The starting design is a 94-residue helical minibinder against a LuxR family two-component transcriptional regulator from Dinghuibacter.

Target sequence: MISIGMIEDSLMLRKNLEKMFDYDPDMDLYFSLPSVEQLISNTELHKNSPAVILLDIELPGISGLDGIPILRKIYPSADIVIITGNMDEDVIWSATVRGAKGYLLKPVAFAQLKEQLYQIREGSTLISPVAANILVRKLNGITEERRTDYEDILTKKEAEVVSYFLKGFTYKQIAMVMQISVSTVNDHQKKIYKKLNVNSKYELLARFLPN

Starting design: DFPKILRELVKVLKRFEASYDKSKNTKLKGKIQALIIESVQVVDAILKANKSGNKKAKKKFLKRLKKILKRMKAYMKELEKEVAEEEEEEEEEE

Structure prediction before any mutation:
Amino acid sequence: MISIGMIEDSLMLRKNLEKMFDYDPDMDLYFSLPSVEQLISNTELHKNSPAVILLDIELPGISGLDGIPILRKIYPSADIVIITGNMDEDVIWSATVRGAKGYLLKPVAFAQLKEQLYQIREGSTLISPVAANILVRKLNGITEERRTDYEDILTKKEAEVVSYFLKGFTYKQIAMVMQISVSTVNDHQKKIYKKLNVNSKYELLARFLPN
Amino acid sequence: DFPKILRELVKVLKRFEASYDKSKNTKLKGKIQALIIESVQVVDAILKANKSGNKKAKKKFLKRLKKILKRMKAYMKELEKEVAEEEEEEEEEE
């Protein structure tokens, strides 16, 4: 028996899901409401917690995103599962950061929803492969923004020399800022040229300047 | 080092995406997916700690991210072993 709360503004979808939950002996629909506001005002519903809360993101008034922290405060033990047609990557990321435990993209067949609800009872998560792929893509984007053109090729000292050089510093200025000898800067330069397969200052600049 | 740990994490998760449909082990897949959710939350906390200059919080969350990566690698290794065993059994039955 899985206790479920639902917040969805579509009357037709709510009534369809209410009927399907009522037919299933393993499902107990604790509440079915059109808004977060109605849950807030109905304090009798706060006395017991559902195991899972199905929450639509696109709600009138308090949005589903803003609803997540509110629901977590009222029901700290409930798993919040987002059901929405919104495939926006920033929305999926924000819902996850705010504490959502699952993300199901509409249209969702009842058999699929039922399978995901059983996984919660077994202590698993409710995340669709599509939502998982979006989260992985966002994580990968963070790695790419922090990476420089020469990070994988050059040592840290060599990359530092290149960064000052691209800013227009002379070898003497680089040596002074890095507190090393000009001879050491030259040694780094030789290694940089070899690693980047360039033969001159001009070729080095051409490699890293925008087209 | 956060960039290195994150790159390794993404590598493991791309292997998971490639293996997802091949695996019949829904419980193990669910455990990996739970770690994806935790990874997102911890990475966001690290980015916020960097922005606010909170070095103590950053160090704490980096330790947590390393633990997540270690567990994810272990689960992923188990998942790939099971997929390979299932493919070998199918070839022998033919």

All structures and binding effects here are computed estimates that await experimental confirmation.

Two binder helices lie across a largely hydrophobic surface. On helix 1, L6, R7, V10, L13, E17 and Y20 follow the target from T143 back to P129. On helix 2, V40 sits among target W93, T96, L135 and L139, flanked by binder I36, I37, V43 and D44. Binder Q33 and Q41 hydrogen-bond to the target backbone at I127 and T96, respectively.

## Round 1: V10A, E17K

With V10A and E17K, interaction with the target is predicted to be disfavoured relative to the start. V10 rests against target L139 and N140, whereas alanine only grazes N140, and K17 leaves target V136 for N133. Binder L6 and R7 also lose their contacts, suggesting a looser helix 1, although L9 picks up target L139.

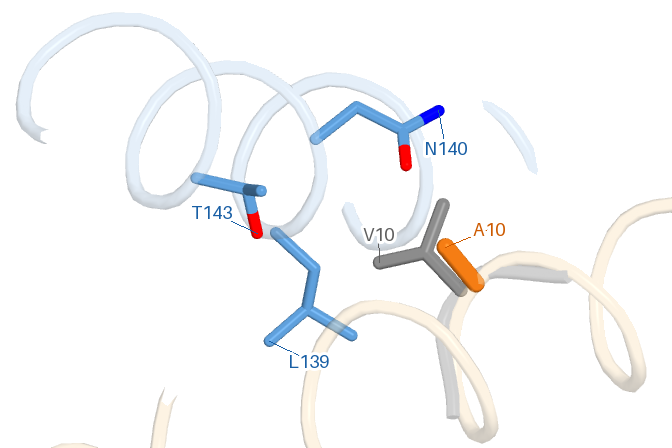
V10A beside target L139, N140 and T143, with the old side chain gray, the new one orange and target residues blue. Only one of the repeated predictions is pictured each time, with dashes for its possible hydrogen bonds; some don't hold up in repeat predictions, and the text doesn't count them.

## Round 2: K14N, V40R, D44M

The thing to know about K14N, V40R and D44M is that together they greatly weaken the predicted interaction. No reliable placement emerges. Putting a long, charged arginine into valine's hydrophobic seat is a plausible cause.

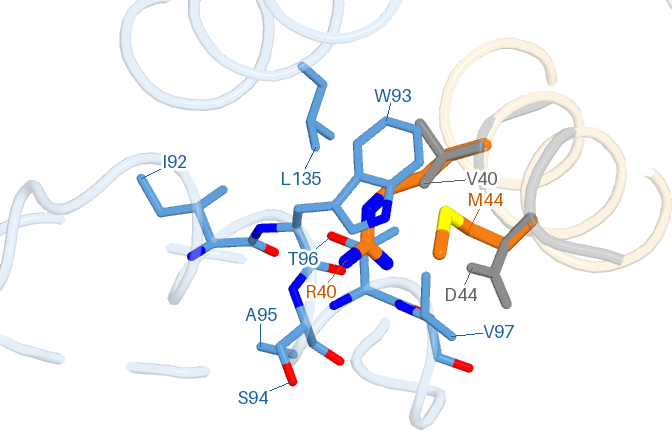
V40R and D44M laid onto the earlier pose, near target W93, T96, V97 and L135.

## Round 3: L6V, K14L, A34I

The effect of L6V, K14L and A34I on modelled binding is negative. The shorter V6 trades target I142 and T143 for L139, while L14 and I34 find little to hold. The binder shifts and gains some contacts, but E17, I36 and V40 lose target V136, L135 and L139, respectively.

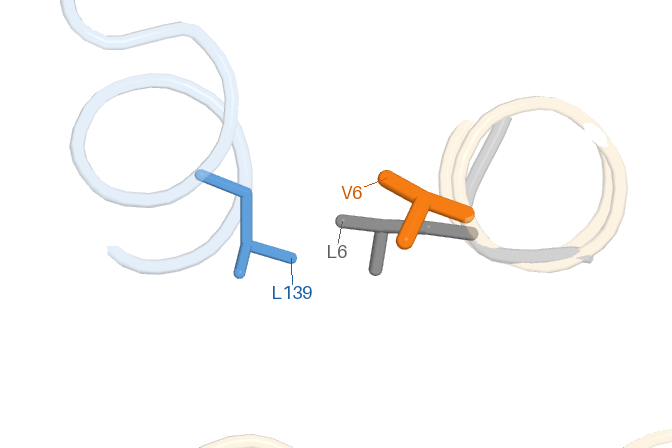
L6V near target L139, with the old binder laid onto the new pose.

## Round 4: R7M, L13I, I37L

Per the model, combining R7M, L13I and I37L impairs recognition of the target. M7 moves from target T143 to P210, I13 keeps V136, and L37 adds Y103. Binder Y20 and I36 come away from target P129 and L135, which may outweigh that addition.

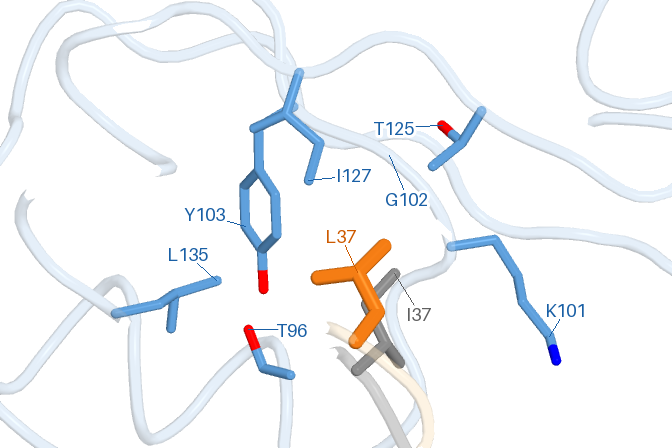
I37L among target T96, K101, Y103 and I127.

## Round 5: L6Y, E17L, D44S

With L6Y, E17L and D44S introduced, predicted affinity falls sharply. The original residues touch target I142, T143, V136 and V97, so both helices are disturbed at once. The variant has no dependable pose, leaving the cause unresolved.

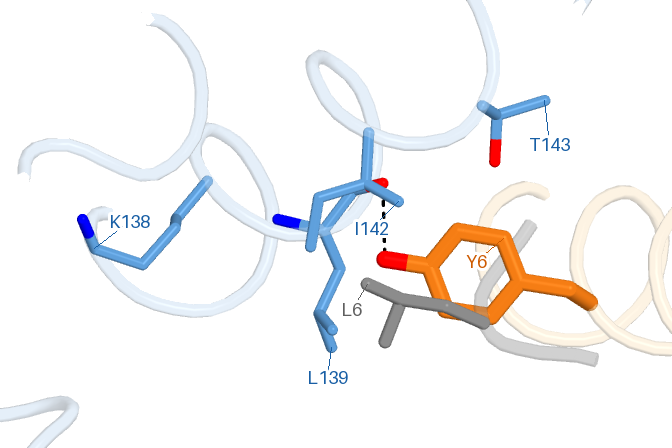
L6Y near target K138, L139, I142 and T143.

## Round 6: L6M, V40Q

Modelling L6M with V40Q suggests much poorer binding, and the binder's position becomes uncertain. Methionine keeps position 6 hydrophobic, so suspicion falls on glutamine, whose amide would be costly to bury among target W93, L135 and L139.

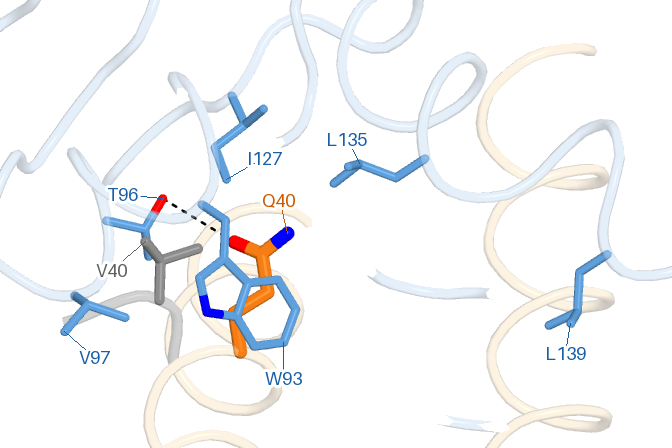
V40Q among target W93, T96, L135 and L139.

## Round 7: F2K, R7E, Q33L

In the F2K, R7E and Q33L variant, the computed interaction is less favourable. K2 gains a hydrogen bond to the backbone of target T143, while E7 loses hold of that residue. L33 still touches target I127, but its side chain cannot hydrogen-bond. Packing on target L135, L139 and I142 also thins.

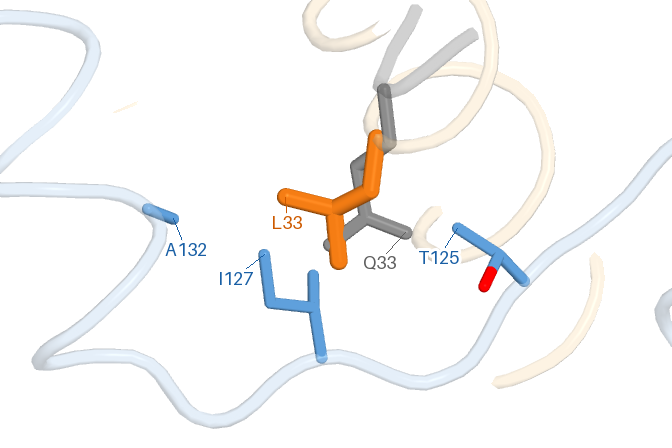
Q33L beside target T125, I127 and A132.

## Round 8: Q33R, V40W

Together, Q33R and V40W weaken the predicted interaction severely, and no pose can be trusted. Tryptophan is hydrophobic but may be too large for valine's site, and arginine may not reproduce glutamine's bond to target I127.

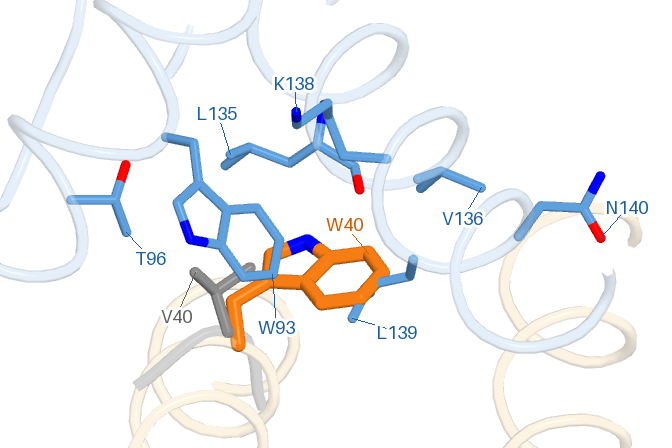
V40W laid onto the earlier pose, near target W93, T96, L135 and L139.

## Round 9: V10I, E17D, L47E

The expected effect of V10I, E17D and L47E on binding is negative. In a shifted pose, I10 moves from target L139 and N140 to L135 and V136, and E47 forms a salt bridge with target K138. That pairing apparently cannot compensate as binder R7, D17 and Y20 let go of target T143, V136 and P129.

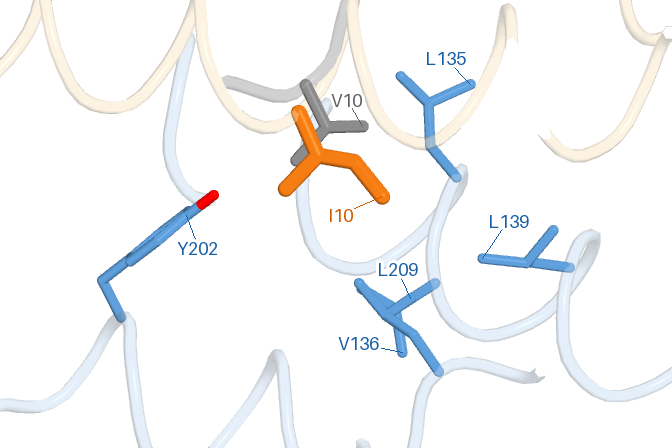
V10I near target L135, V136 and L139, with the old binder laid onto the new pose.

## Round 10: R7V, E17Q, Q33M, V43A

Per the model, R7V, E17Q, Q33M and V43A probably leave recognition about as it was. V7 keeps target T143, and Q17 adds a hydrogen bond to N133. M33 loses the backbone bond to target I127 but adds packing on L126, while A43 scarcely reaches L139. Gains and losses may cancel, and the start remains the running best.

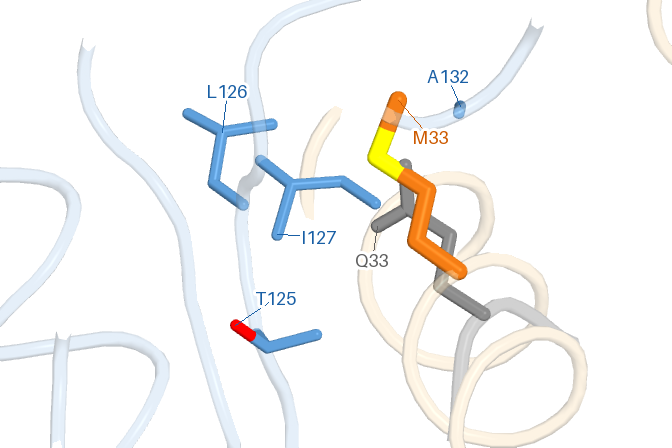
Q33M beside target T125, L126, I127 and A132.

## Round 11: K27Y, V40Y

With K27Y and V40Y introduced, computed affinity drops steeply. Y27 finds no lasting partner. In a different pose, Y40 keeps target W93 and T96 but exchanges L135 and L139 for A131, suggesting that the ring does not fit the original arrangement.

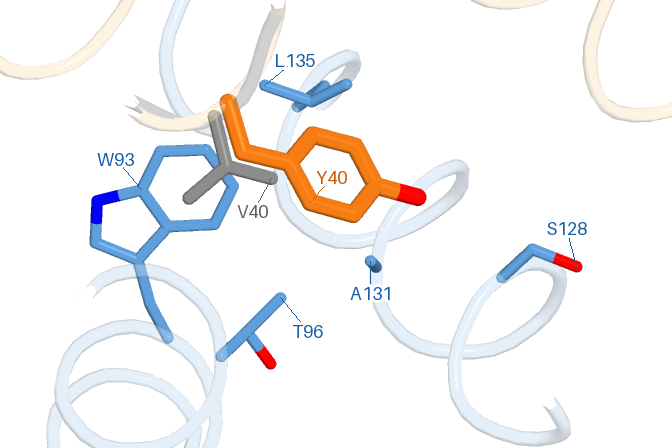
V40Y near target W93, T96 and A131, with the old binder laid onto the new pose.

## Round 12: V40F, D44M

Modelling V40F with D44M suggests far poorer binding, without a credible pose. Phenylalanine lacks tyrosine's hydroxyl, so if position 40 is responsible, bulk is a problem even without polarity.

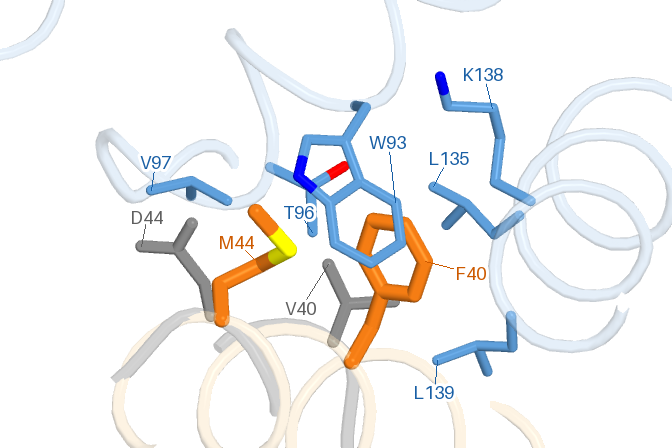
V40F and D44M laid onto the earlier pose, near target W93, T96, V97 and L139.

## Round 13: F2D, L13I, V40E

With F2D, L13I and V40E, interaction is predicted to be strongly disfavoured. The binder cannot be placed reliably. Burying a carboxylate in valine's hydrophobic site is the likeliest penalty, though the other substitutions may contribute.

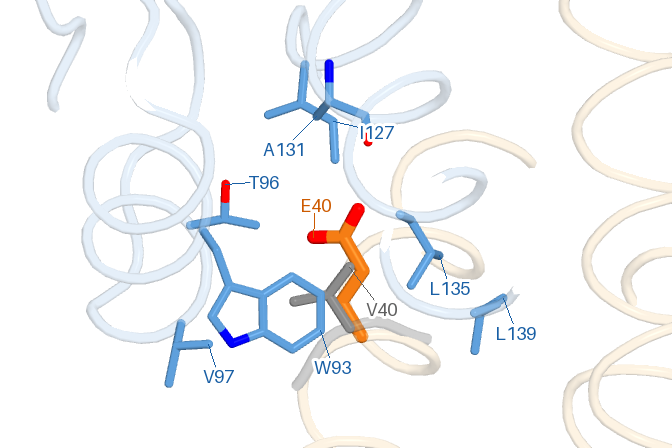
V40E among target W93, T96, L135 and L139.

## Round 14: D44M, R64A

The thing to know about D44M with R64A is that the pair strengthens the predicted interaction, and both enter the running best. Aspartate touches only target V97, whereas methionine also reaches W93 and removes a charge from this nonpolar patch. Binder G30 and K31 gain hydrogen bonds to target S124, and Q41 to A100, while I37 loses I127.

Position 64 makes no sustained contact, so M44 is the likelier contributor, though it is not isolated. Its presence here also points to position 40 as the trouble in rounds 2 and 12.

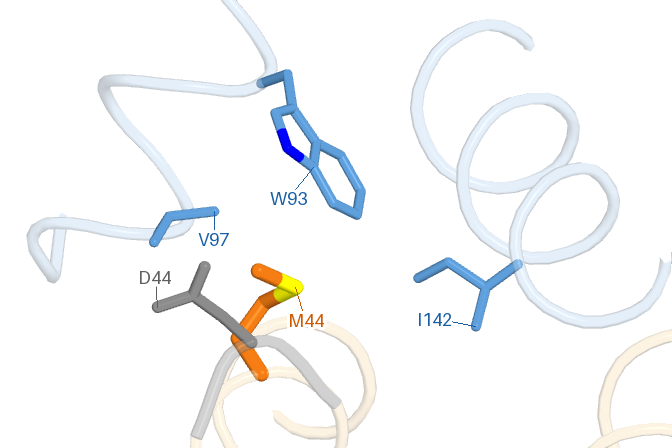
D44M beside target W93, V97 and I142.

## Round 15: L6H, V10M, D21P, I36L

The effect of L6H, V10M, D21P and I36L on modelled binding is positive, and all four are carried forward. H6 gives up target I142 and T143 to lie against N140 and hydrogen-bond to the L139 backbone. M10 adds target V136, and L36 extends from L135 alone to A132 and V136 as well. P21 stays off the interface.

Binder F2 and L47 now meet target E144, and K58 forms a salt bridge with it, although R7 loses T143 and V40 loses L135. Fuller coverage around target V136 plausibly helps, but no single substitution can be credited.

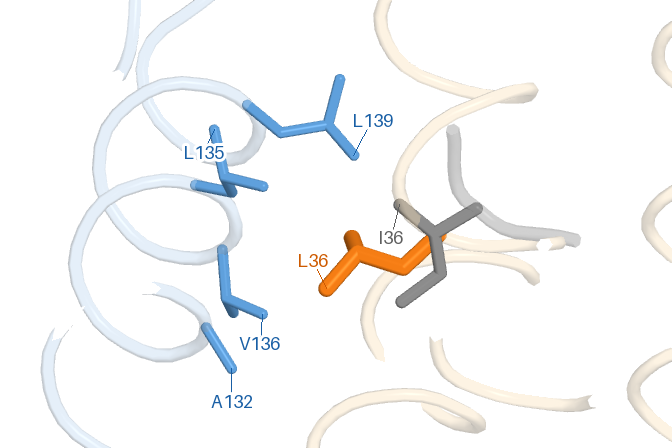
I36L among target A132, L135, V136 and L139.

## Round 16: F2W, V40T, I46F

Per the model, F2W, V40T and I46F greatly impair recognition compared with the running best, leaving no reliable pose. Threonine matches valine's shape but brings a hydroxyl toward target W93 and L139. The larger residues at 2 and 46, both near target E144, could also be responsible.

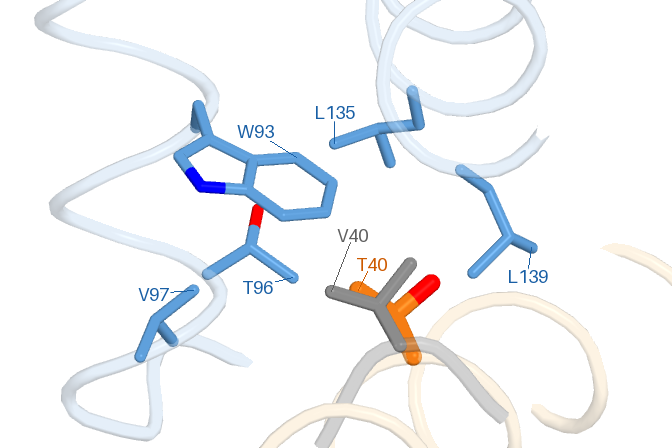
V40T laid onto the earlier pose, near target W93, T96 and L139.

## Round 17: E17V, K29T, Q33N

With E17V, K29T and Q33N introduced, predicted affinity rises, and all three join the running best. V17 keeps target V136 and adds N133. The shorter N33 moves its hydrogen bond from the backbone of target I127 to that of T125, and T29 has no stable contact.

Binder Y20 now bonds to the I127 backbone and lies against target S128 and A132, perhaps because its smaller neighbours leave room. The bonds from binder G30 and K31 to target S124 are lost.

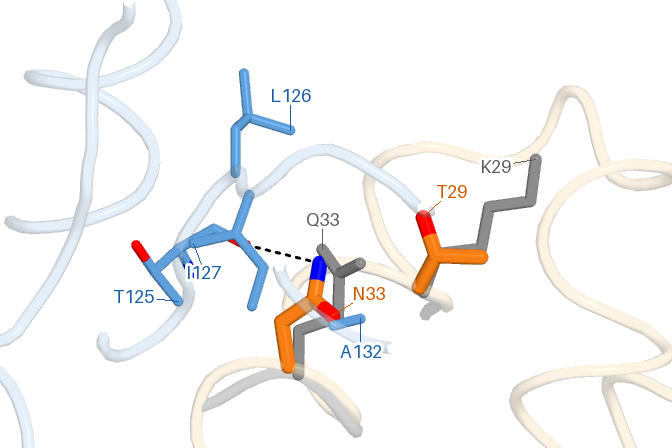
Q33N and K29T with target T125, L126, I127 and A132.

## Round 18: N50E, K58Y

Modelling N50E with K58Y suggests essentially unchanged binding, and neither is kept. Target E144 loses its salt bridge to K58 and its packing with binder positions 2, 47 and 50, which implies that these peripheral contacts contribute little.

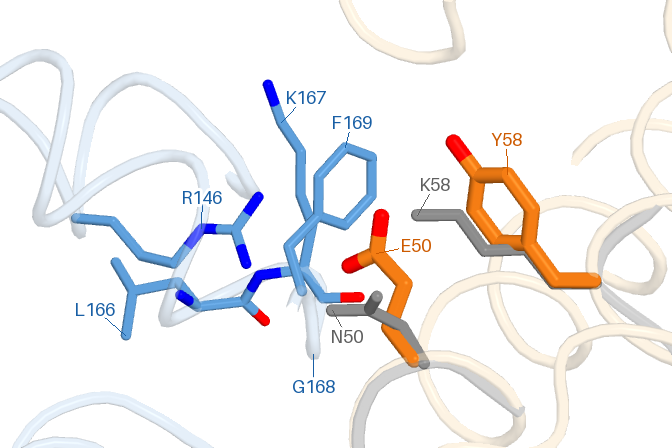
N50E and K58Y with target R146, K167 and F169, the old binder laid onto the new pose.

## The final design and what the target wants

The overall best is the round 17 design, predicted to bind far better than the start. It carries L6H, V10M, E17V, D21P, K29T, Q33N, I36L, D44M and R64A.

Final design: DFPKIHRELMKVLKRFVASYPKSKNTKLTGKINALLIESVQVVMAILKANKSGNKKAKKKFLKALKKILKRMKAYMKELEKEVAEEEEEEEEEE

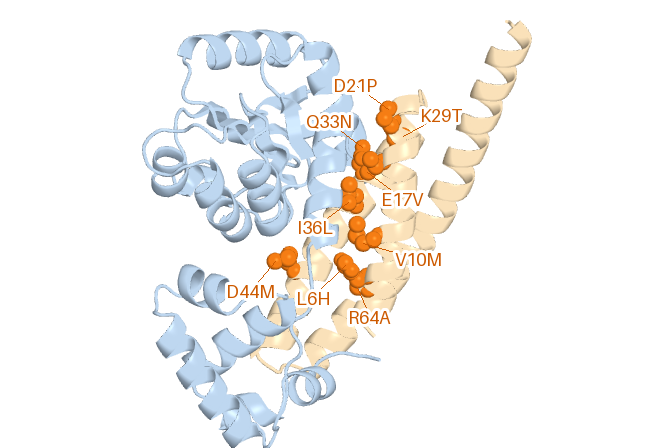
The whole final complex, with the target pale blue, the binder pale orange and side chains that differ from the start as orange spheres.

The predictions favour a compact, nonpolar valine at binder position 40, facing target W93, T96 and L139. Every variant with a charged, polar or aromatic replacement fares far worse, although each also carries other substitutions. Around it, they favour aliphatic side chains and methionine: M44 on target W93 and V97, I37 on T96 and K101, and M10, L13, V17 and L36 around V136.

The favoured polar groups pair with the target's backbone: binder H6 with L139, Y20 with I127, N33 with T125, and Q41 with T96 and A100. Salt bridges to target K138 or E144 show no clear computed benefit. The predictions argue against replacing V40, and against gaining peripheral contacts at the cost of packing along target P129 to L139.